# Changing a nanobody against a Chryseobacterium NIPSNAP family protein

Target, a NIPSNAP family protein from Chryseobacterium: MYEISKENKQIFLDRFRDHALRIMKKYSFTIVSIWESEFNEKTEFVYLLEWKDENVMKTAWQGFMTDKEWKDIKMQTAKQYGNFVNEIEDRILKLTDFSPEKRLLK

Starting nanobody, numbered sequentially along its chain, as is the target: QVQLQESGGGLVQPGGSLRLSCAASGFTLELWRMRWYRQAPGEEREFVAFISDEPSAINYADSVKGRFTISRDNGKNTLYLQMNSLKPEDTAVYFCVAKEPGGPNSWGQGTQVTVSS

All structures and binding effects here came from computation rather than experiment.

## N to T at position 59

The first candidate changed N to T at position 59, in CDR2, and ranked level with the starting design, which remained the template. Both residues hydrogen-bonded to the backbone of target N86, although the binder's R33 lost its bond to the backbone of target I88.

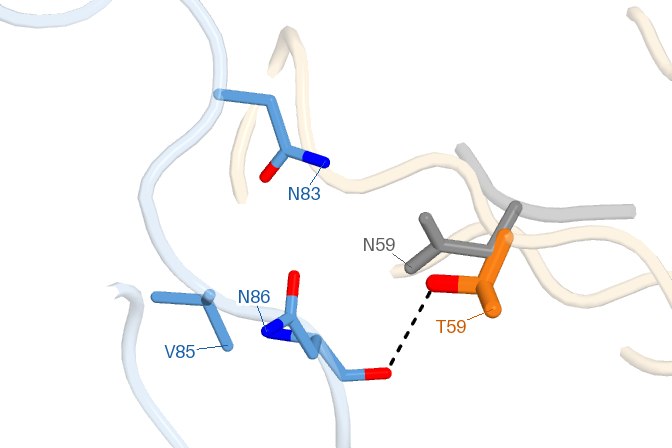
N to T at position 59 near target N83, V85 and N86, with the old side chain gray, the new one orange and target residues blue. The close-ups each come from a single predicted structure, whose polar contacts are dashed; the text goes by what most predictions agree on, which may be fewer bonds.

## R to I at position 33

Changing R to I at position 33, in CDR1, had a positive predicted effect and gave a new template. Arginine had formed a salt bridge with target D90 and a hydrogen bond to the backbone of I88. Isoleucine kept only the side-chain contact with I88, while binder F50 gained contact with target E87. A nonpolar neighbor may have suited I88 better, since burying a charge means stripping away its water.

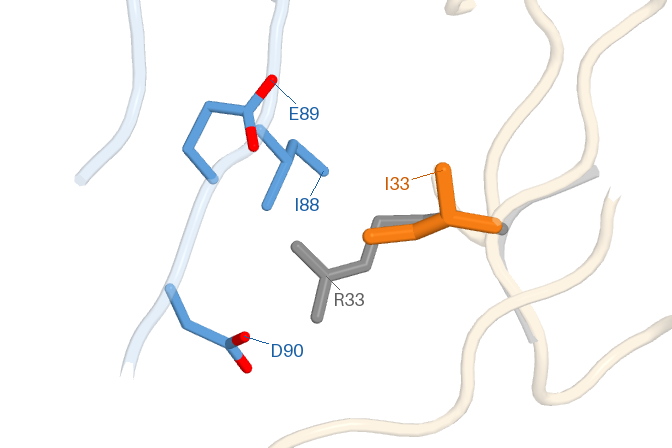
R to I at position 33, with target I88, E89 and D90.

## D to N at position 53 and P to Y at position 101

Together, D to N at position 53 in CDR2 and P to Y at position 101 in CDR3 left the ranking about unchanged, and neither was kept. Asparagine gave up the salt bridge with target K74 and only grazed K74 and M65. Tyrosine extended proline's contact with target W61 to M65 and I88. A loss and a gain may have canceled, but the pair could not show this.

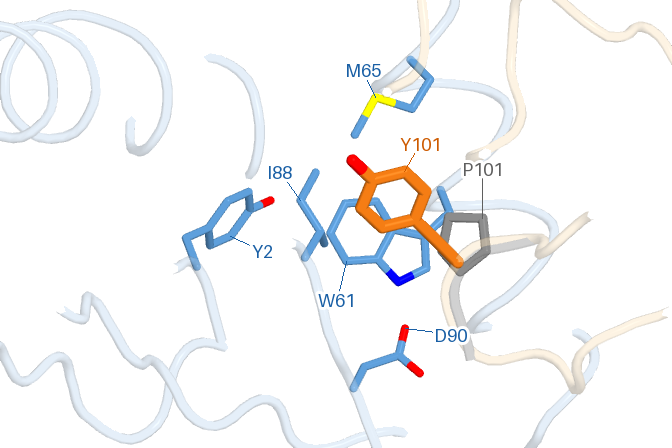
P to Y at position 101, with target Y2, W61, M65, I88 and D90.

## E to Y at position 54

With E changed to Y at position 54, in CDR2, the candidate ranked worse. Glutamate had paired with the positive charge of target R15, whereas tyrosine lay against target K71 and M75 and bonded to K74 through its own backbone. These contacts apparently did not repay the lost salt bridge.

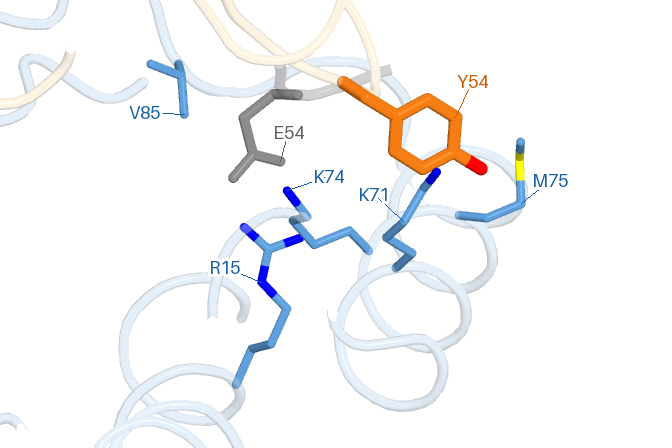
E to Y at position 54, with target R15, K71, K74, M75 and V85.

## I to T at position 58

The predicted effect of I to T at position 58, in CDR2, was neutral, so the template stood. This residue hydrogen-bonded to target N83 through its backbone, which either amino acid could supply. Binder S56 lost contacts with target G82 and N83 at no evident cost.

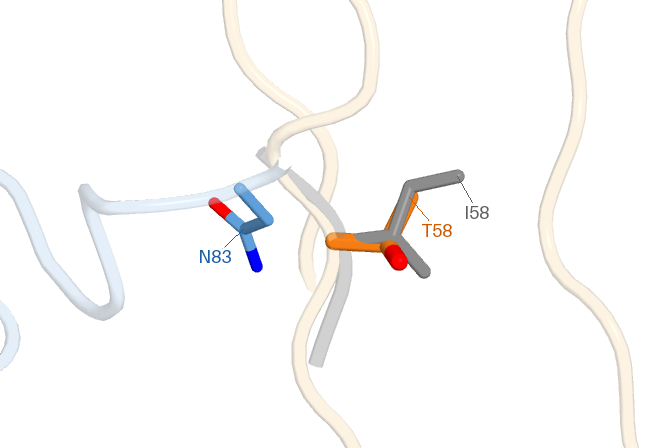
I to T at position 58, with target N83.

## A to L at position 57

Changing A to L at position 57, in CDR2, ranked worse. Both residues touched target V85, but with leucine the binder's E54, P55 and S56 lost contacts with target V85, A78 and G82, respectively. The larger side chain probably nudged the loop out of place.

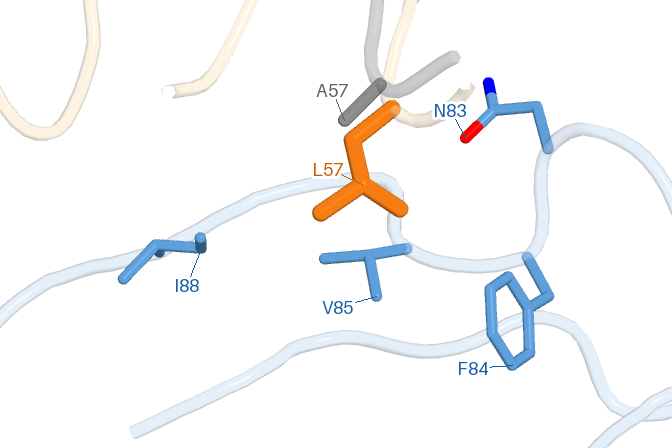
A to L at position 57, with target N83, F84, V85 and I88.

## L to Y at position 31 and I to M at position 33

A candidate combining L to Y at position 31 and I to M at position 33, both in CDR1, ranked better and became the template. Tyrosine still rested against target M65 and T66, and methionine against I88. The clearest gain was in CDR2, where binder S56 now touched target F84 and formed backbone-to-backbone hydrogen bonds with F84 and V85. The pair may have seated that loop better, but neither change could be credited alone.

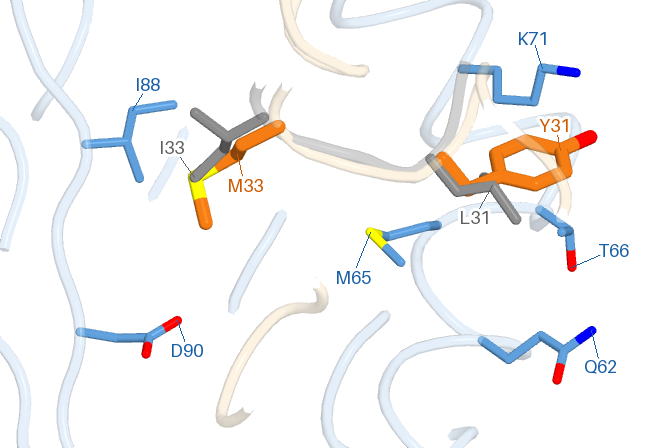
L to Y at position 31 and I to M at position 33, with target Q62, M65, T66, K71, I88 and D90.

## S to D at position 56

For S to D at position 56, in CDR2, the predicted effect was negative. Serine had bonded to the backbones of target G82, F84 and V85, whereas aspartate made only a backbone bond to N83. Its charged side chain, unable to donate a hydrogen bond as serine does, probably fitted this snug site poorly.

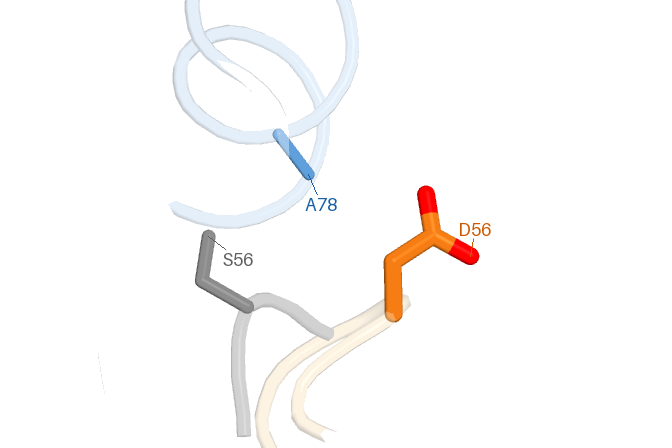
S to D at position 56, with target A78 and the old binder laid onto the new pose.

## D to Y at position 53

Changing D to Y at position 53 ranked about the same as the template and was not adopted. Tyrosine kept contact with target M65, reached I88 and replaced the K74 salt bridge with a bond from its own backbone. Added nonpolar contact seemed to offset the lost charge pair.

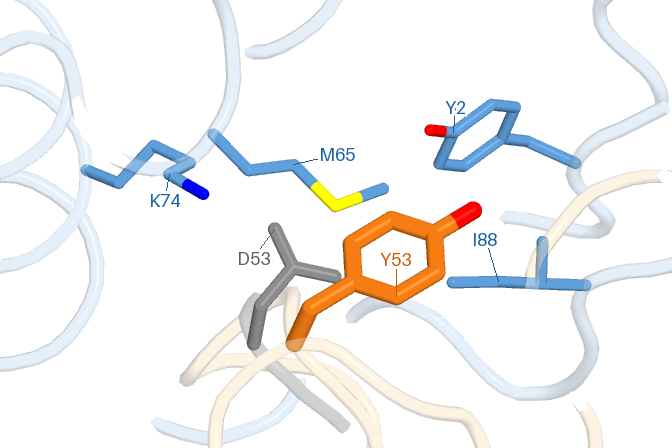
D to Y at position 53, with target Y2, M65, K74 and I88.

## S to T at position 56

The candidate with S to T at position 56 ranked worse. Threonine preserved the backbone pairing with target F84 and V85 and touched A78, G82 and N83, but lost the hydrogen bond to G82. Its extra methyl group may have kept the hydroxyl from lining up.

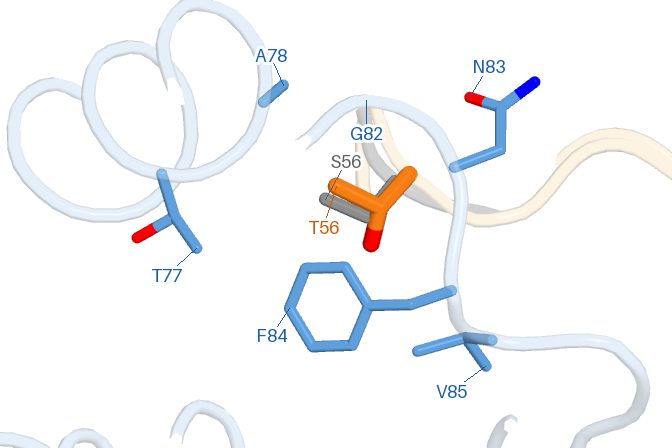
S to T at position 56, with target T77, A78, G82, N83, F84 and V85.

## P to E at position 101

Changing P to E at position 101 had a strongly negative predicted effect. Proline had rested against target W61 and M65, and with glutamate the complex could not be modelled reliably. A negative charge was plausibly unwelcome on this hydrophobic patch, near target D90.

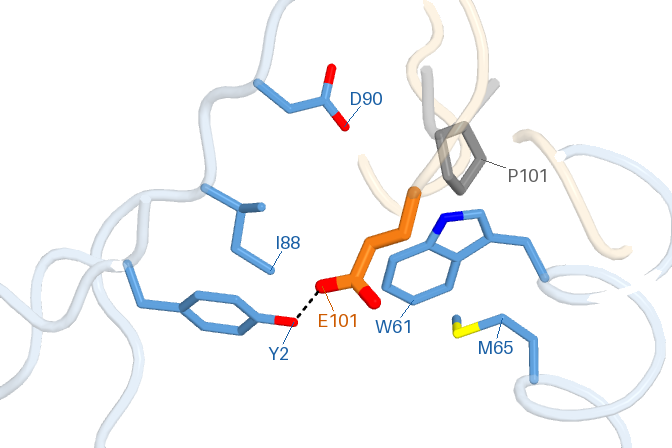
P to E at position 101, with target Y2, W61, M65, I88 and D90.

## D to F at position 53 and I to H at position 58

Pairing D to F at position 53 with I to H at position 58 made no clear difference to the ranking, and the template stayed. Like tyrosine, phenylalanine touched target M65 and I88 and gave up the K74 salt bridge. Histidine lay against target N83 and bonded to it through its backbone, where isoleucine had made only glancing contact in this template.

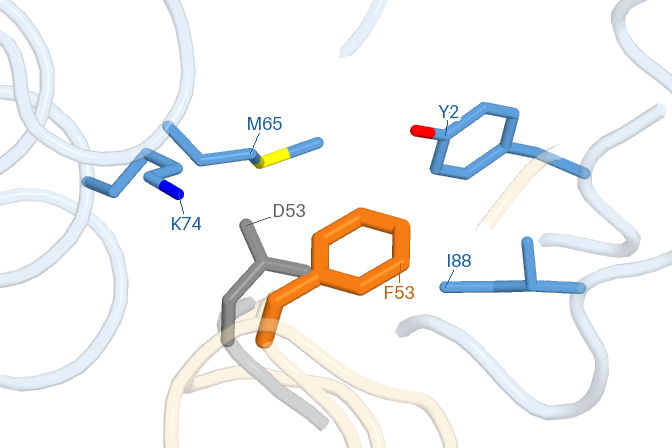
D to F at position 53, with target Y2, M65, K74 and I88.

## A to N at position 57

With A to N at position 57, the candidate ranked far worse. Asparagine still touched target V85, but binder S56 lost its backbone pairing with target F84 and V85. Since polar asparagine and nonpolar leucine both disturbed the loop, size seemed the shared problem.

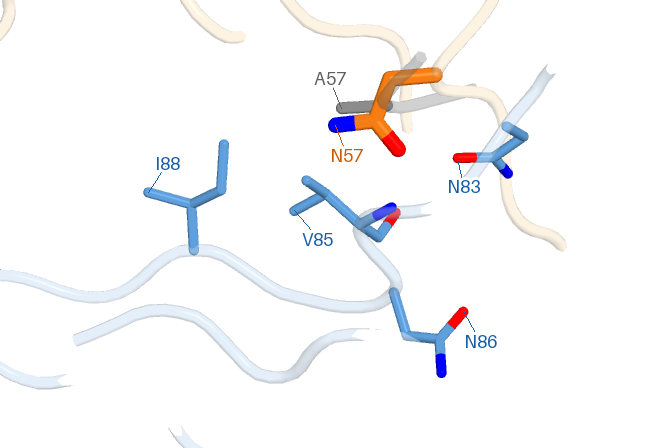
A to N at position 57, with target N83, V85, N86 and I88.

## P to R at position 55

The predicted effect of P to R at position 55, in CDR2, was strongly negative. Proline had nestled against target K74, M75 and A78, and the arginine version yielded no trustworthy binding arrangement. Losing a compact ring that stiffens the loop was a likely cause, perhaps compounded by repulsion from K74.

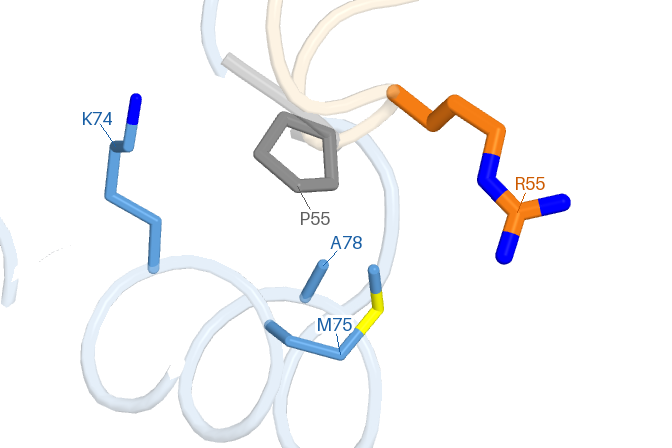
P to R at position 55, laid onto the earlier design's pose, with target K74, M75 and A78.

## N to T at position 59, on a later template

This time, N to T at position 59 ranked worse. The bond to the backbone of target N86 survived again, but binder S56 lost its bonds to target G82 and F84. The F84 bond had been absent from the starting design, which may explain why the same change was once harmless.

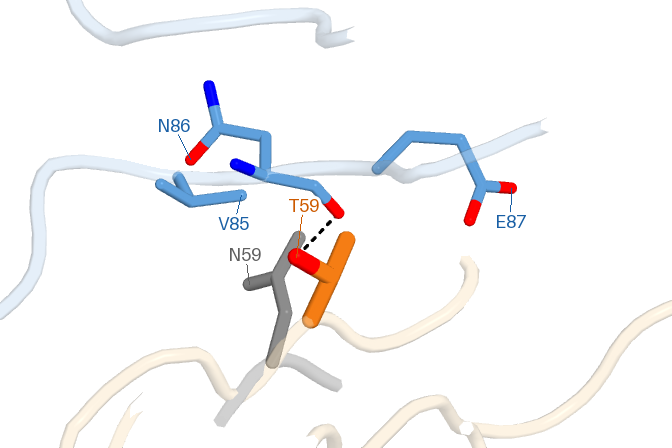
N to T at position 59, with target V85, N86 and E87.

## P to Y at position 101

On its own, P to Y at position 101 had a positive predicted effect and was carried forward. The aromatic ring kept proline's contacts with target W61 and M65 and added I88, while binder F50 and N59 gained contact with target E87 and N86. Fuller coverage of the hydrophobic patch apparently outweighed a lost salt bridge between binder E100 and target K58. Its earlier neutral showing could have reflected either the accompanying N53 or the older template.

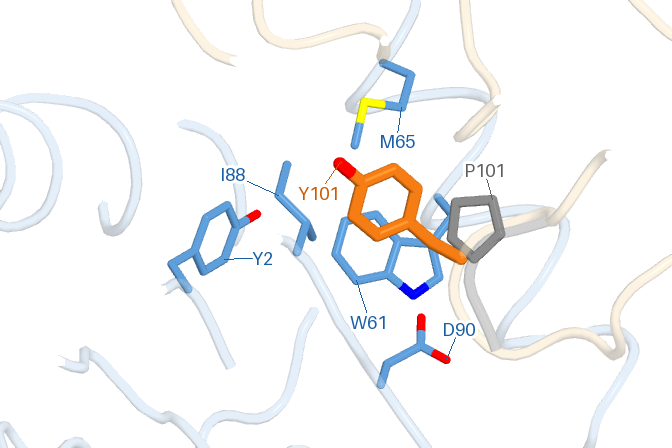
P to Y at position 101, with target Y2, W61, M65, I88 and D90.

## S to P at position 56

Changing S to P at position 56 ranked far worse. Serine's bonds to target G82, F84 and V85 gave way to a backbone bond to N83, and binder E54 lost its salt bridge with target R15. Proline has neither a hydroxyl nor a backbone NH, so it probably could not sustain the arrangement.

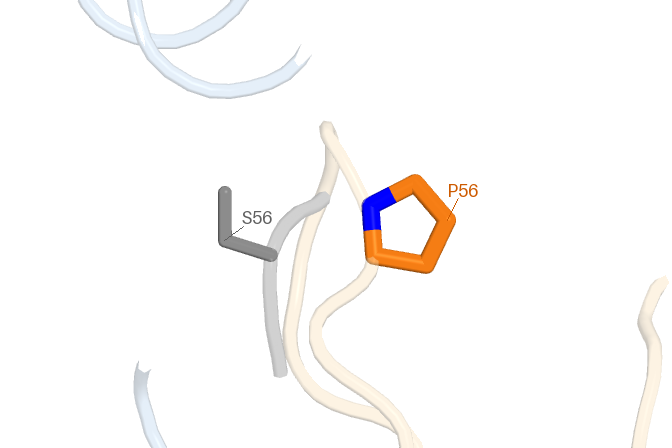
S to P at position 56, with the old binder laid onto the new pose and no target residue close enough to draw.

## P to E at position 55

For P to E at position 55, the predicted effect was negative. Glutamate left target K74 and M75 and only brushed A78, and binder S56 lost its bond to target G82. With both charges disfavored here, proline's shape and rigidity seemed to be what mattered.

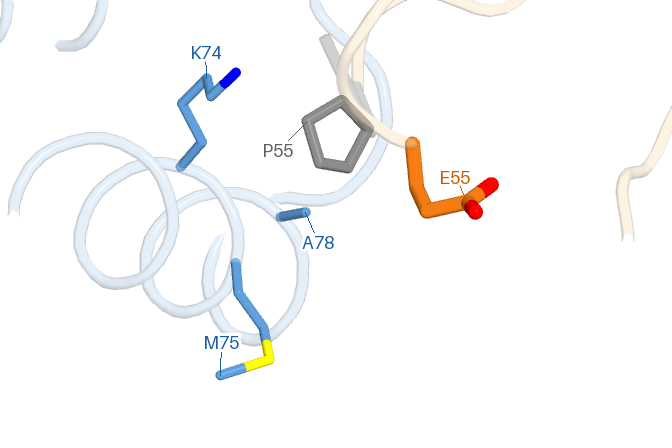
P to E at position 55, with target K74, M75 and A78.

## S to P at position 56 and K to R at position 99

Combining S to P at position 56 with K to R at position 99, in CDR3, ranked far worse. Arginine kept lysine's salt bridge with target D90 and added a bond to its backbone, but proline again lost serine's hydrogen bonds. Proline alone had done similar damage, so arginine's own effect remained unknown.

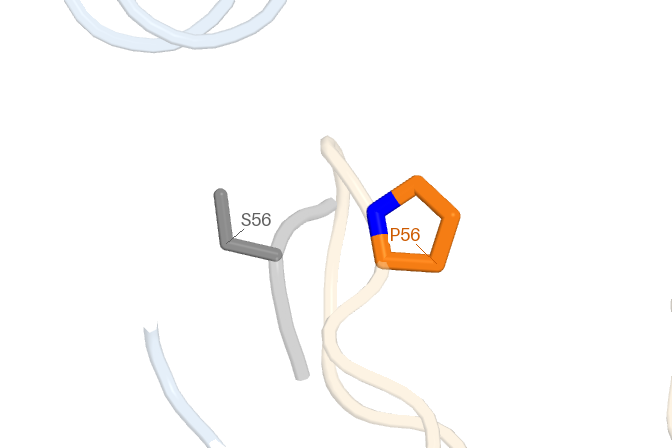
S to P at position 56, with the old binder laid onto the new pose and no target residue within drawing range.

## The final design

The best design carried L to Y at position 31, R to M at position 33 (by way of I) and P to Y at position 101. It ranked far better than the start, and its predicted interface was moderately confident.

Final sequence: QVQLQESGGGLVQPGGSLRLSCAASGFTLEYWMMRWYRQAPGEEREFVAFISDEPSAINYADSVKGRFTISRDNGKNTLYLQMNSLKPEDTAVYFCVAKEYGGPNSWGQGTQVTVSS

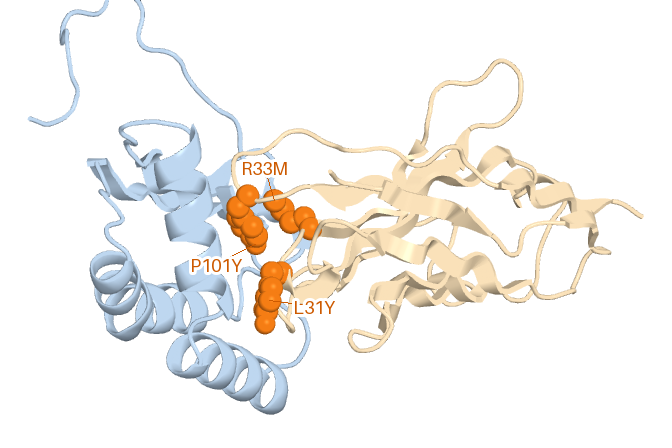
The whole final complex, with the target pale blue, the binder pale orange and side chains that differ from the start as orange spheres.

## What this target wants from a binder

The predictions favored covering target W61, M65 and I88 with uncharged, largely nonpolar side chains: an aromatic ring at binder position 101 and a hydrophobic residue at 33. Tyrosine at 31 lay against target M65, T66 and K71, though it was never tested alone.

In CDR2, they favored compact residues: P55 against the target's K74 to A78 helix, S56 bonding to the backbone of target G82, F84 and V85, and A57 beside V85. Binder E54 was best kept opposite target R15, and N59 beside target N86, whereas positions 53 and 58 were more tolerant. Salt bridges from binder E30, R35 and K99 to target K71, E87 and D90 completed the interface, but their importance was not isolated.

The changes to avoid, by these predictions, were a negative charge at 101, either charge at 55, replacement of serine at 56 and extra bulk at 57. Even a change that kept its own contacts could rank worse when its neighbors lost theirs.